# Substitutions in a helical minibinder against a DUF934 protein

The target was a DUF934 domain-containing protein from Sphingomonadales: MANPAIERREQERAAIDVDVSGVRLNLRDAALDWSYVPGSADVPADGAAVVDLKRLAETPARGVRLMPEDDARTLADHLPRLDLIDLVFPKFRDGRAYSSARILRDCLGYTGALRAVGDVLADQIAFMARCGIDQFVLNPAVSAEAAKAALDRYAYVYQRGSDPRAPVWHLRRSS

The starting design was a 63-residue minibinder: MSDLEFAEKLFKNAIDQLGESLSVARAMLEDGFDPEEIKIEVSMSLKMFNFSLKEYIEAKKKQ

Predicted starting complex, target first:
Amino acid sequence: MANPAIERREQERAAIDVDVSGVRLNLRDAALDWSYVPGSADVPADGAAVVDLKRLAETPARGVRLMPEDDARTLADHLPRLDLIDLVFPKFRDGRAYSSARILRDCLGYTGALRAVGDVLADQIAFMARCGIDQFVLNPAVSAEAAKAALDRYAYVYQRGSDPRAPVWHLRRSS
Amino acid sequence: MSDLEFAEKLFKNAIDQLGESLSVARAMLEDGFDPEEIKIEVSMSLKMFNFSLKEYIEAKKKQ
């Protein structure tokens, strides 16, 4: 083996996952890349889909999408069966989606995937990660370079925030 | 957990997060980060702080 870094565990490569459809970032061991199923569209029998909150109880879906105005506390009884929760980030400037992330992680003990979707800009990644968000679907206009800079900034912020558990082991300090 | 208990915990977390953001902002300034990056770090923490404070005040009024 001439280059063991290229043969890195998929776990390390899954921390930064960029594809042709846009930039996706993943801070978990394995990403859940389930599609959002709008309206009354069919939900796969294995439940590997994200549905609107109003459909959650009537489908086998193991994923749900929360709008900023939704009350995350209403998910409490559903959390054991959920593996992926989407938090929609509009351009609106209040803190509701961030608060929903904190409620899910800190108050309700949700340990599954928490995915930021919508108007997700690279400069917001570090703060979103500190709120407990661990998967990101960035605006398609965001370049791979901007996404990498966001991860470098997250590592910097995490180290300076008095917590030595920075995920710098997934990043290089070459910028 | 009651509405007041949720609001209080959220507010305490927002206070701590703002404190961390201010410390990080000072470090970013010392390390020569673009002021726009510093603004983003602080403004997002302030937004969450303002929201959680509003929620706490409202929860206290309903008690």

All structures and binding effects here were computed, so experiments might show something different.

The binder laid two helices against the target. Helix 1 ran from target R73 and C107, where binder F6 packed, to target R160, which paired with binder D31. Helix 2 set M44 and M48 against target F127. Binder E20, S21 and E41 converged on target R130.

1. N13->Y replaced a helix 1 asparagine that hydrogen-bonded to target D106. Compared with the starting design, its predicted binding was judged worse. No reliable pose emerged, but the ring may have been too bulky for this polar site.

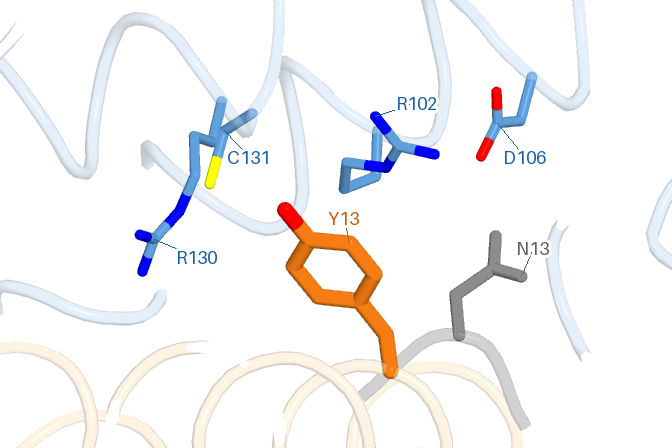
N13->Y near target R102 and D106, with the old side chain gray, the new one orange and target residues blue. Each close-up shows one of several predicted models, with close polar atoms joined by dashes; the description keeps to bonds found in a majority of the models.

2. D3->S + L10->D + I40->A + S45->M changed residues that, respectively, paired with target R73, rested on S99, met D123 and grazed F127. The set was annotated as affinity-reducing in the prediction. The variant could not be placed with confidence, leaving the cause unresolved.

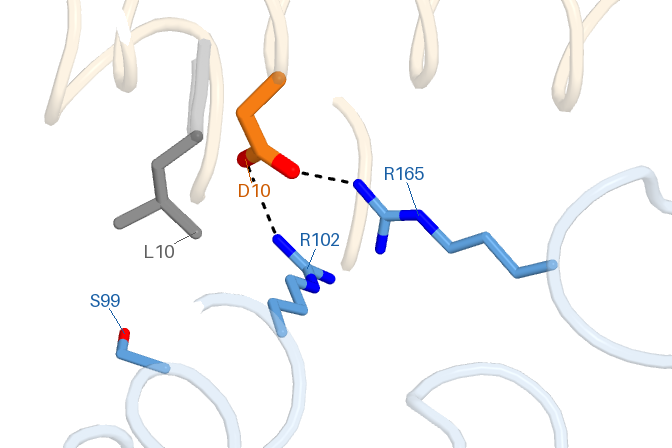
L10->D near target S99 and R102.

3. F6->N + E37->Y replaced a ring lying against target R73, C107 and L108, and a helix 2 glutamate paired with target R153. The modelled interface was plausibly less stable. Its geometry was uncertain, and losing either the nonpolar packing or the salt bridge could have hurt.

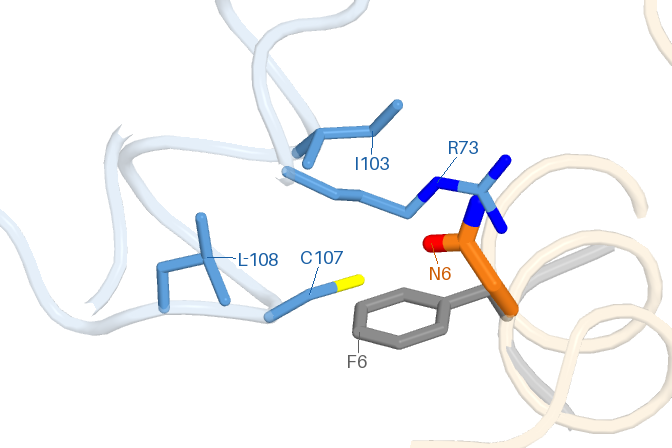
F6->N, laid onto the earlier pose, with target R73, C107 and L108.

4. E41->F + F51->H altered helix 2 at its salt bridge to target R130 and its packing against target R96 and S99. Predicted binding was judged worse than for the running best. There was no dependable pose to help separate the effects.

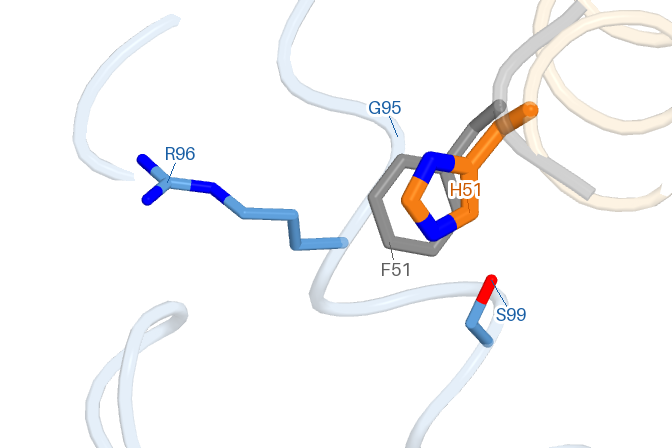
F51->H beside target G95, R96 and S99.

5. D3->E + A27->E lengthened the acid paired with target R73 and put a charge where alanine touched target R160. The computed effect was affinity-reducing. E3 kept its salt bridge and E27 formed one with R160, but binder E37 lost target R153 and binder M44 lost target Q124. Those losses perhaps outweighed the added charge pair.

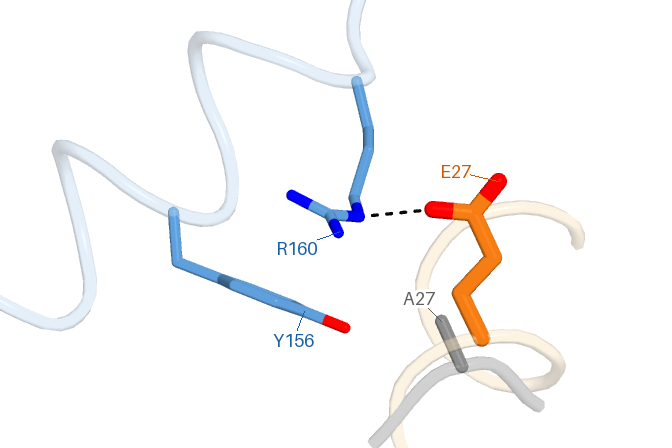
A27->E beside target Y156 and R160.

6. E41->S exchanged the glutamate bridging to target R130 for a short, neutral residue. The predicted interface was plausibly less stable. Although the pose was unreliable, this lone substitution suggested that the charge or reach of E41 mattered.

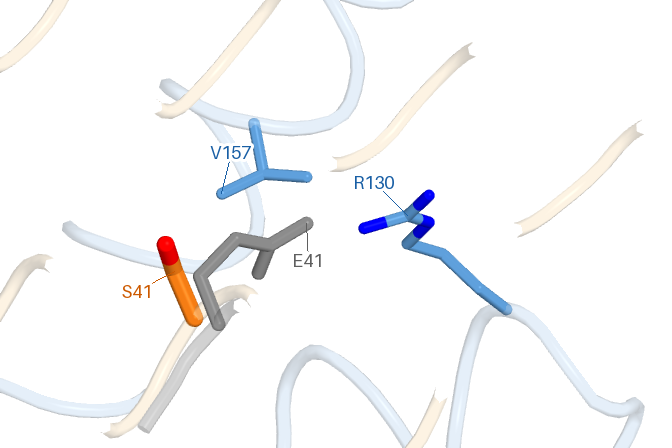
E41->S, laid onto the earlier pose, with target R130 and V157.

7. Q17->M replaced a helix 1 glutamine resting on target F127. Its predicted binding was judged better, and it became the running best. M17 kept that contact and also packed against target R102 and R130. A flexible, nonpolar chain probably suited the aromatic ring and the arginines' hydrocarbon stems better than an amide did.

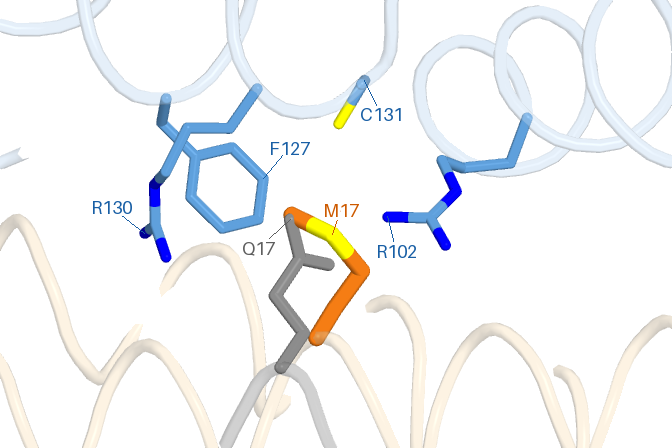
Q17->M among target R102, F127 and R130.

8. V24->I + S45->A changed a valine that only skimmed target R130, V157 and G161, and a serine against target F127. The pair was predicted to be affinity-enhancing and was carried forward. I24 packed against the residues valine had skimmed, A45 stayed on F127, and binder M48 traded target F127 for R102. Closer filling at 24 or a less polar, helix-favoring residue at 45 could explain the gain.

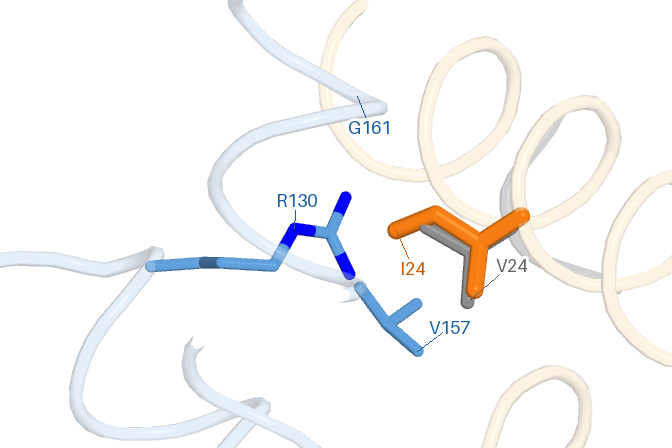
V24->I beside target R130, V157 and G161.

9. S21->A + K47->E removed a hydroxyl bonded to target R130 and reversed a charge at the fringe of target R93, D94 and G95. The modelled interface was plausibly far less stable. A21 hardly reached R130, and E47 lay against R93 without a salt bridge. The missing hydrogen bond was a likely cost, though it was not tested alone.

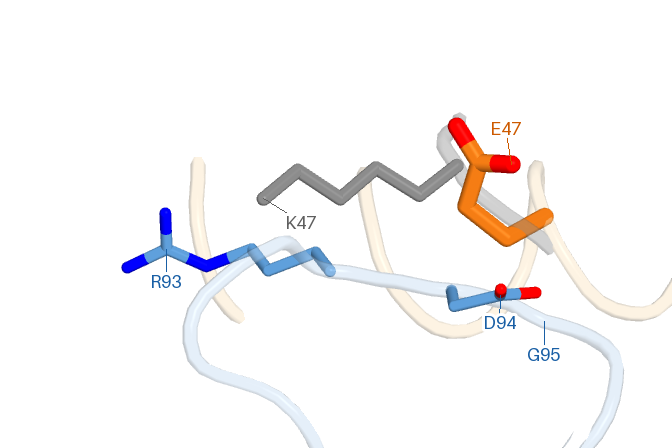
K47->E beside target R93, D94 and G95.

10. D31->F + A45->I enlarged an aspartate lightly touching target R160 and the alanine on target F127. Against the running best, predicted binding was judged far worse. F31 packed against R160 and I45 against F127, but binder I24 lost target V157. Branching at 45 may have shifted the helices, or the acid near R160 may have been missed.

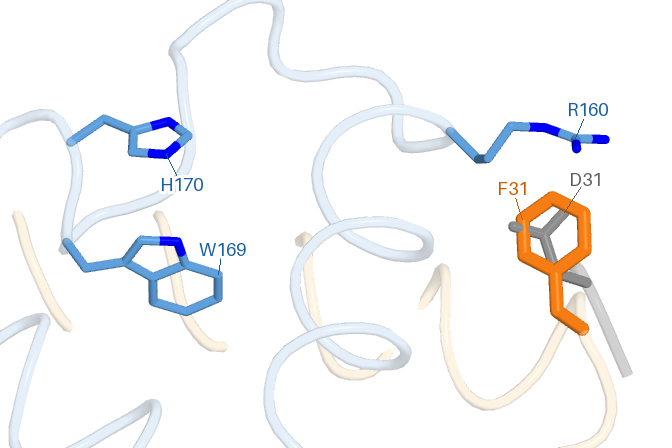
D31->F near target R160, W169 and H170.

11. K9->D + E41->Q changed a helix 1 lysine lying on target C107 and neutralized the glutamate paired with target R130. The prediction marked this as strongly affinity-reducing. No trustworthy pose resulted. The outcome fitted a need for charge at 41, although D9 might also have repelled target D106.

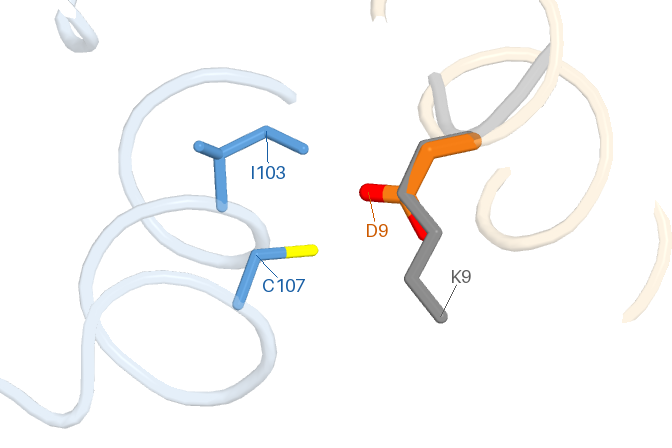
K9->D, laid onto the earlier pose, with target I103 and C107.

12. L10->D + K47->A + M48->Y + F51->Y involved both helices. Binder L10 had touched target S99 and I103, and K47 had brushed target R93. Binder M48 had rested on target Y98, S99 and R102, and F51 on target D94 and R96. The modelled interface was plausibly far more stable, making this the running best. D10 hydrogen-bonded to S99, A47 settled on R93, Y48 kept methionine's partners, and Y51 covered target G95, R96 and S99. Binder N13 gained hydrogen bonds to target R102 and D106. Adding an acid and removing a lysine probably suited this arginine-rich surface, but no substitution could be credited alone. L10->D had also appeared in the losing second variant, a reminder that a group's result need not apply to each member.

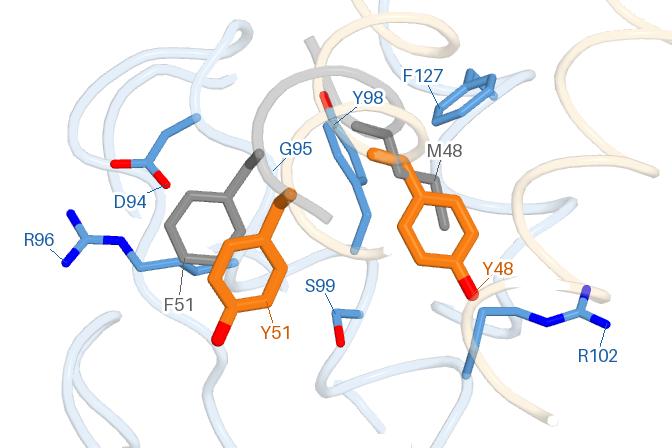
M48->Y + F51->Y near target R96, Y98, S99 and R102.

13. K9->H + D10->Y replaced the lysine against target D106 and C107 and the aspartate bonded to target S99. Predicted binding was judged far worse. H9 made only faint contact, Y10 met target I103 without the S99 bond, and binder N13 lost its bond to D106. Binder F6 also left target L108, so the rings may have displaced this end of helix 1.

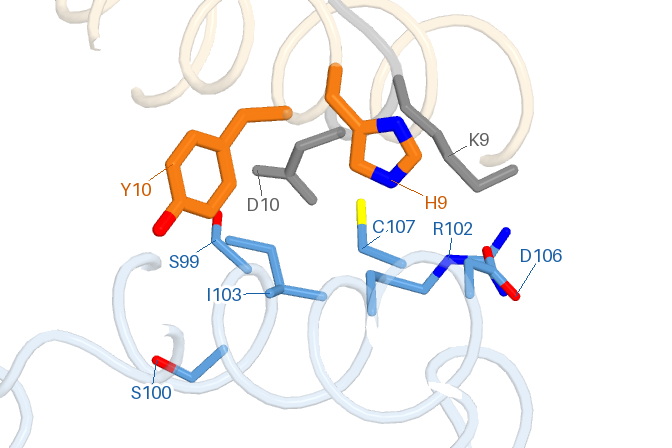
K9->H + D10->Y near target S99, I103, D106 and C107.

14. A27->L enlarged an alanine that scarcely reached target V157 and R160. It was annotated as affinity-neutral in the prediction and was not kept. L27 packed against R160, a contact perhaps too peripheral to matter.

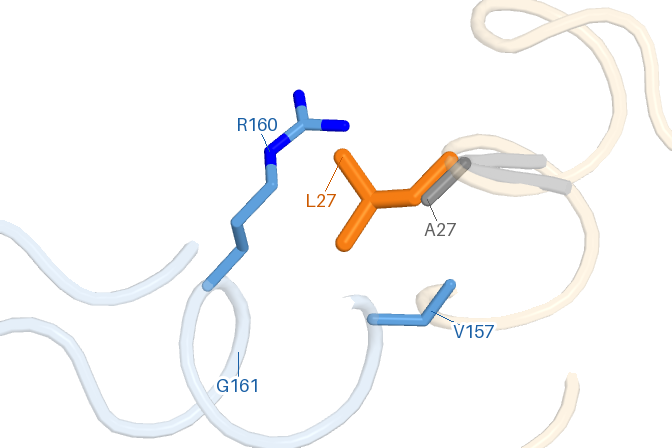
A27->L beside target V157, R160 and G161.

15. K9->I + E20->A + E41->F + Y51->R replaced the lysine on target D106 and C107, the glutamates paired with target R130, and the tyrosine over target G95, R96 and S99. The computed interface was plausibly much less stable. I9 kept C107 and F41 found target A126, F127 and V157, but R130 lost its salt bridges and its bond to binder S21. Binder R51 sat close to the similarly charged R96. New packing apparently could not repay these electrostatic costs.

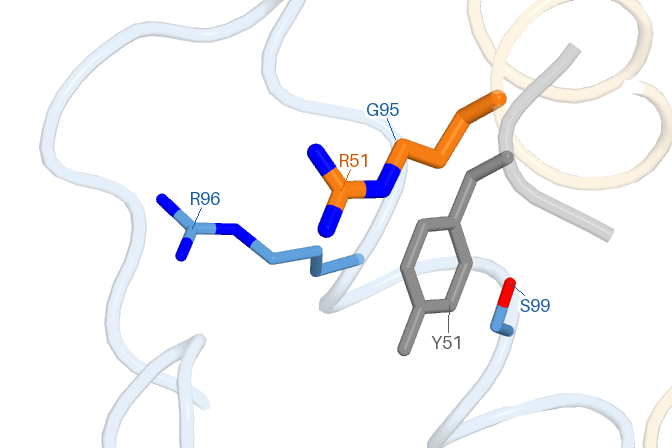
Y51->R beside target G95, R96 and S99.

16. E20->P + A27->M changed a helix 1 glutamate paired with target R130 and the alanine near target R160. Its predicted binding was judged worse than that of the running best. M27 lay against target R160 and G161, P20 only grazed R130, and binder N13 lost target R102. Since leucine had been tolerated at 27, suspicion fell on proline, which removed the charge and tends to disrupt helices.

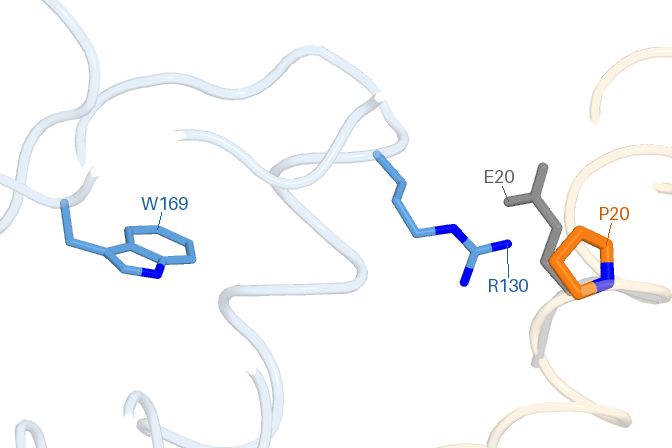
E20->P near target R130 and W169.

17. D10->E + A47->F lengthened the acid bonded to target S99 and enlarged the alanine on target R93. The computed effect was strongly affinity-reducing. E10 kept the hydrogen bond but lost target I103, while F47 spread over target R93, G95 and Y98. Binder F6 and F33 lost their packing against target L108 and R153, respectively, and binder N13 its bond to target R102. The added bulk may have unseated the binder.

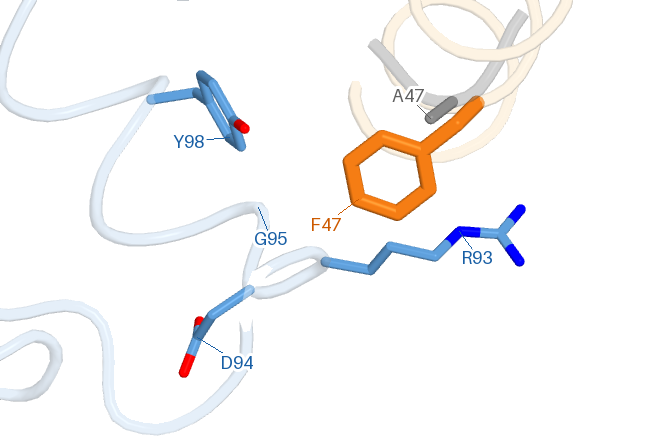
A47->F, with the old binder laid onto the new pose, near target R93, G95 and Y98.

The best design overall was variant 12, predicted to bind far better than the start. It carried L10->D + Q17->M + V24->I + S45->A + K47->A + M48->Y + F51->Y.

Its sequence was: MSDLEFAEKDFKNAIDMLGESLSIARAMLEDGFDPEEIKIEVSMALAYFNYSLKEYIEAKKKQ

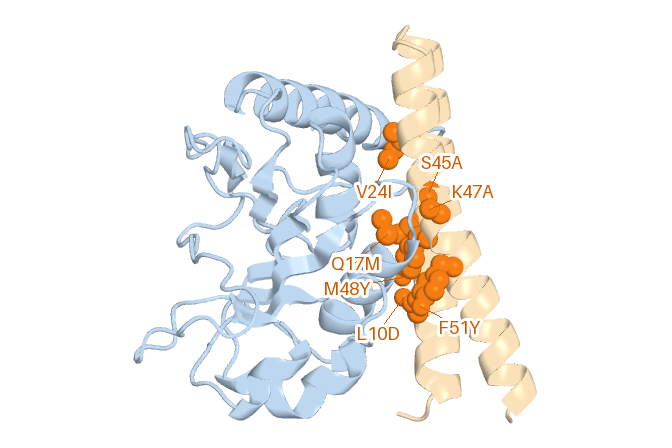
The final complex, with the target pale blue, the binder pale orange and the substituted side chains as orange spheres.

The predictions favored a nonpolar center, with binder M17, M44 and A45 on target F127, flanked by binder F6 on target L108 and binder I24 on target V157. They also favored polar partners for target R130: glutamate at binder position 41, the best-supported requirement, along with E20 and S21. Short hydrogen-bonding residues suited binder positions 10 and 13, facing target S99, R102 and D106. Alanine at 47 and tyrosines at 48 and 51 were favored as a group with D10. Variants fared worse when they stripped R130 of partners, put proline in helix 1, placed a positive charge beside target R96, or brought rings to binder positions 10, 13 or 47, although most of that evidence came from combined substitutions.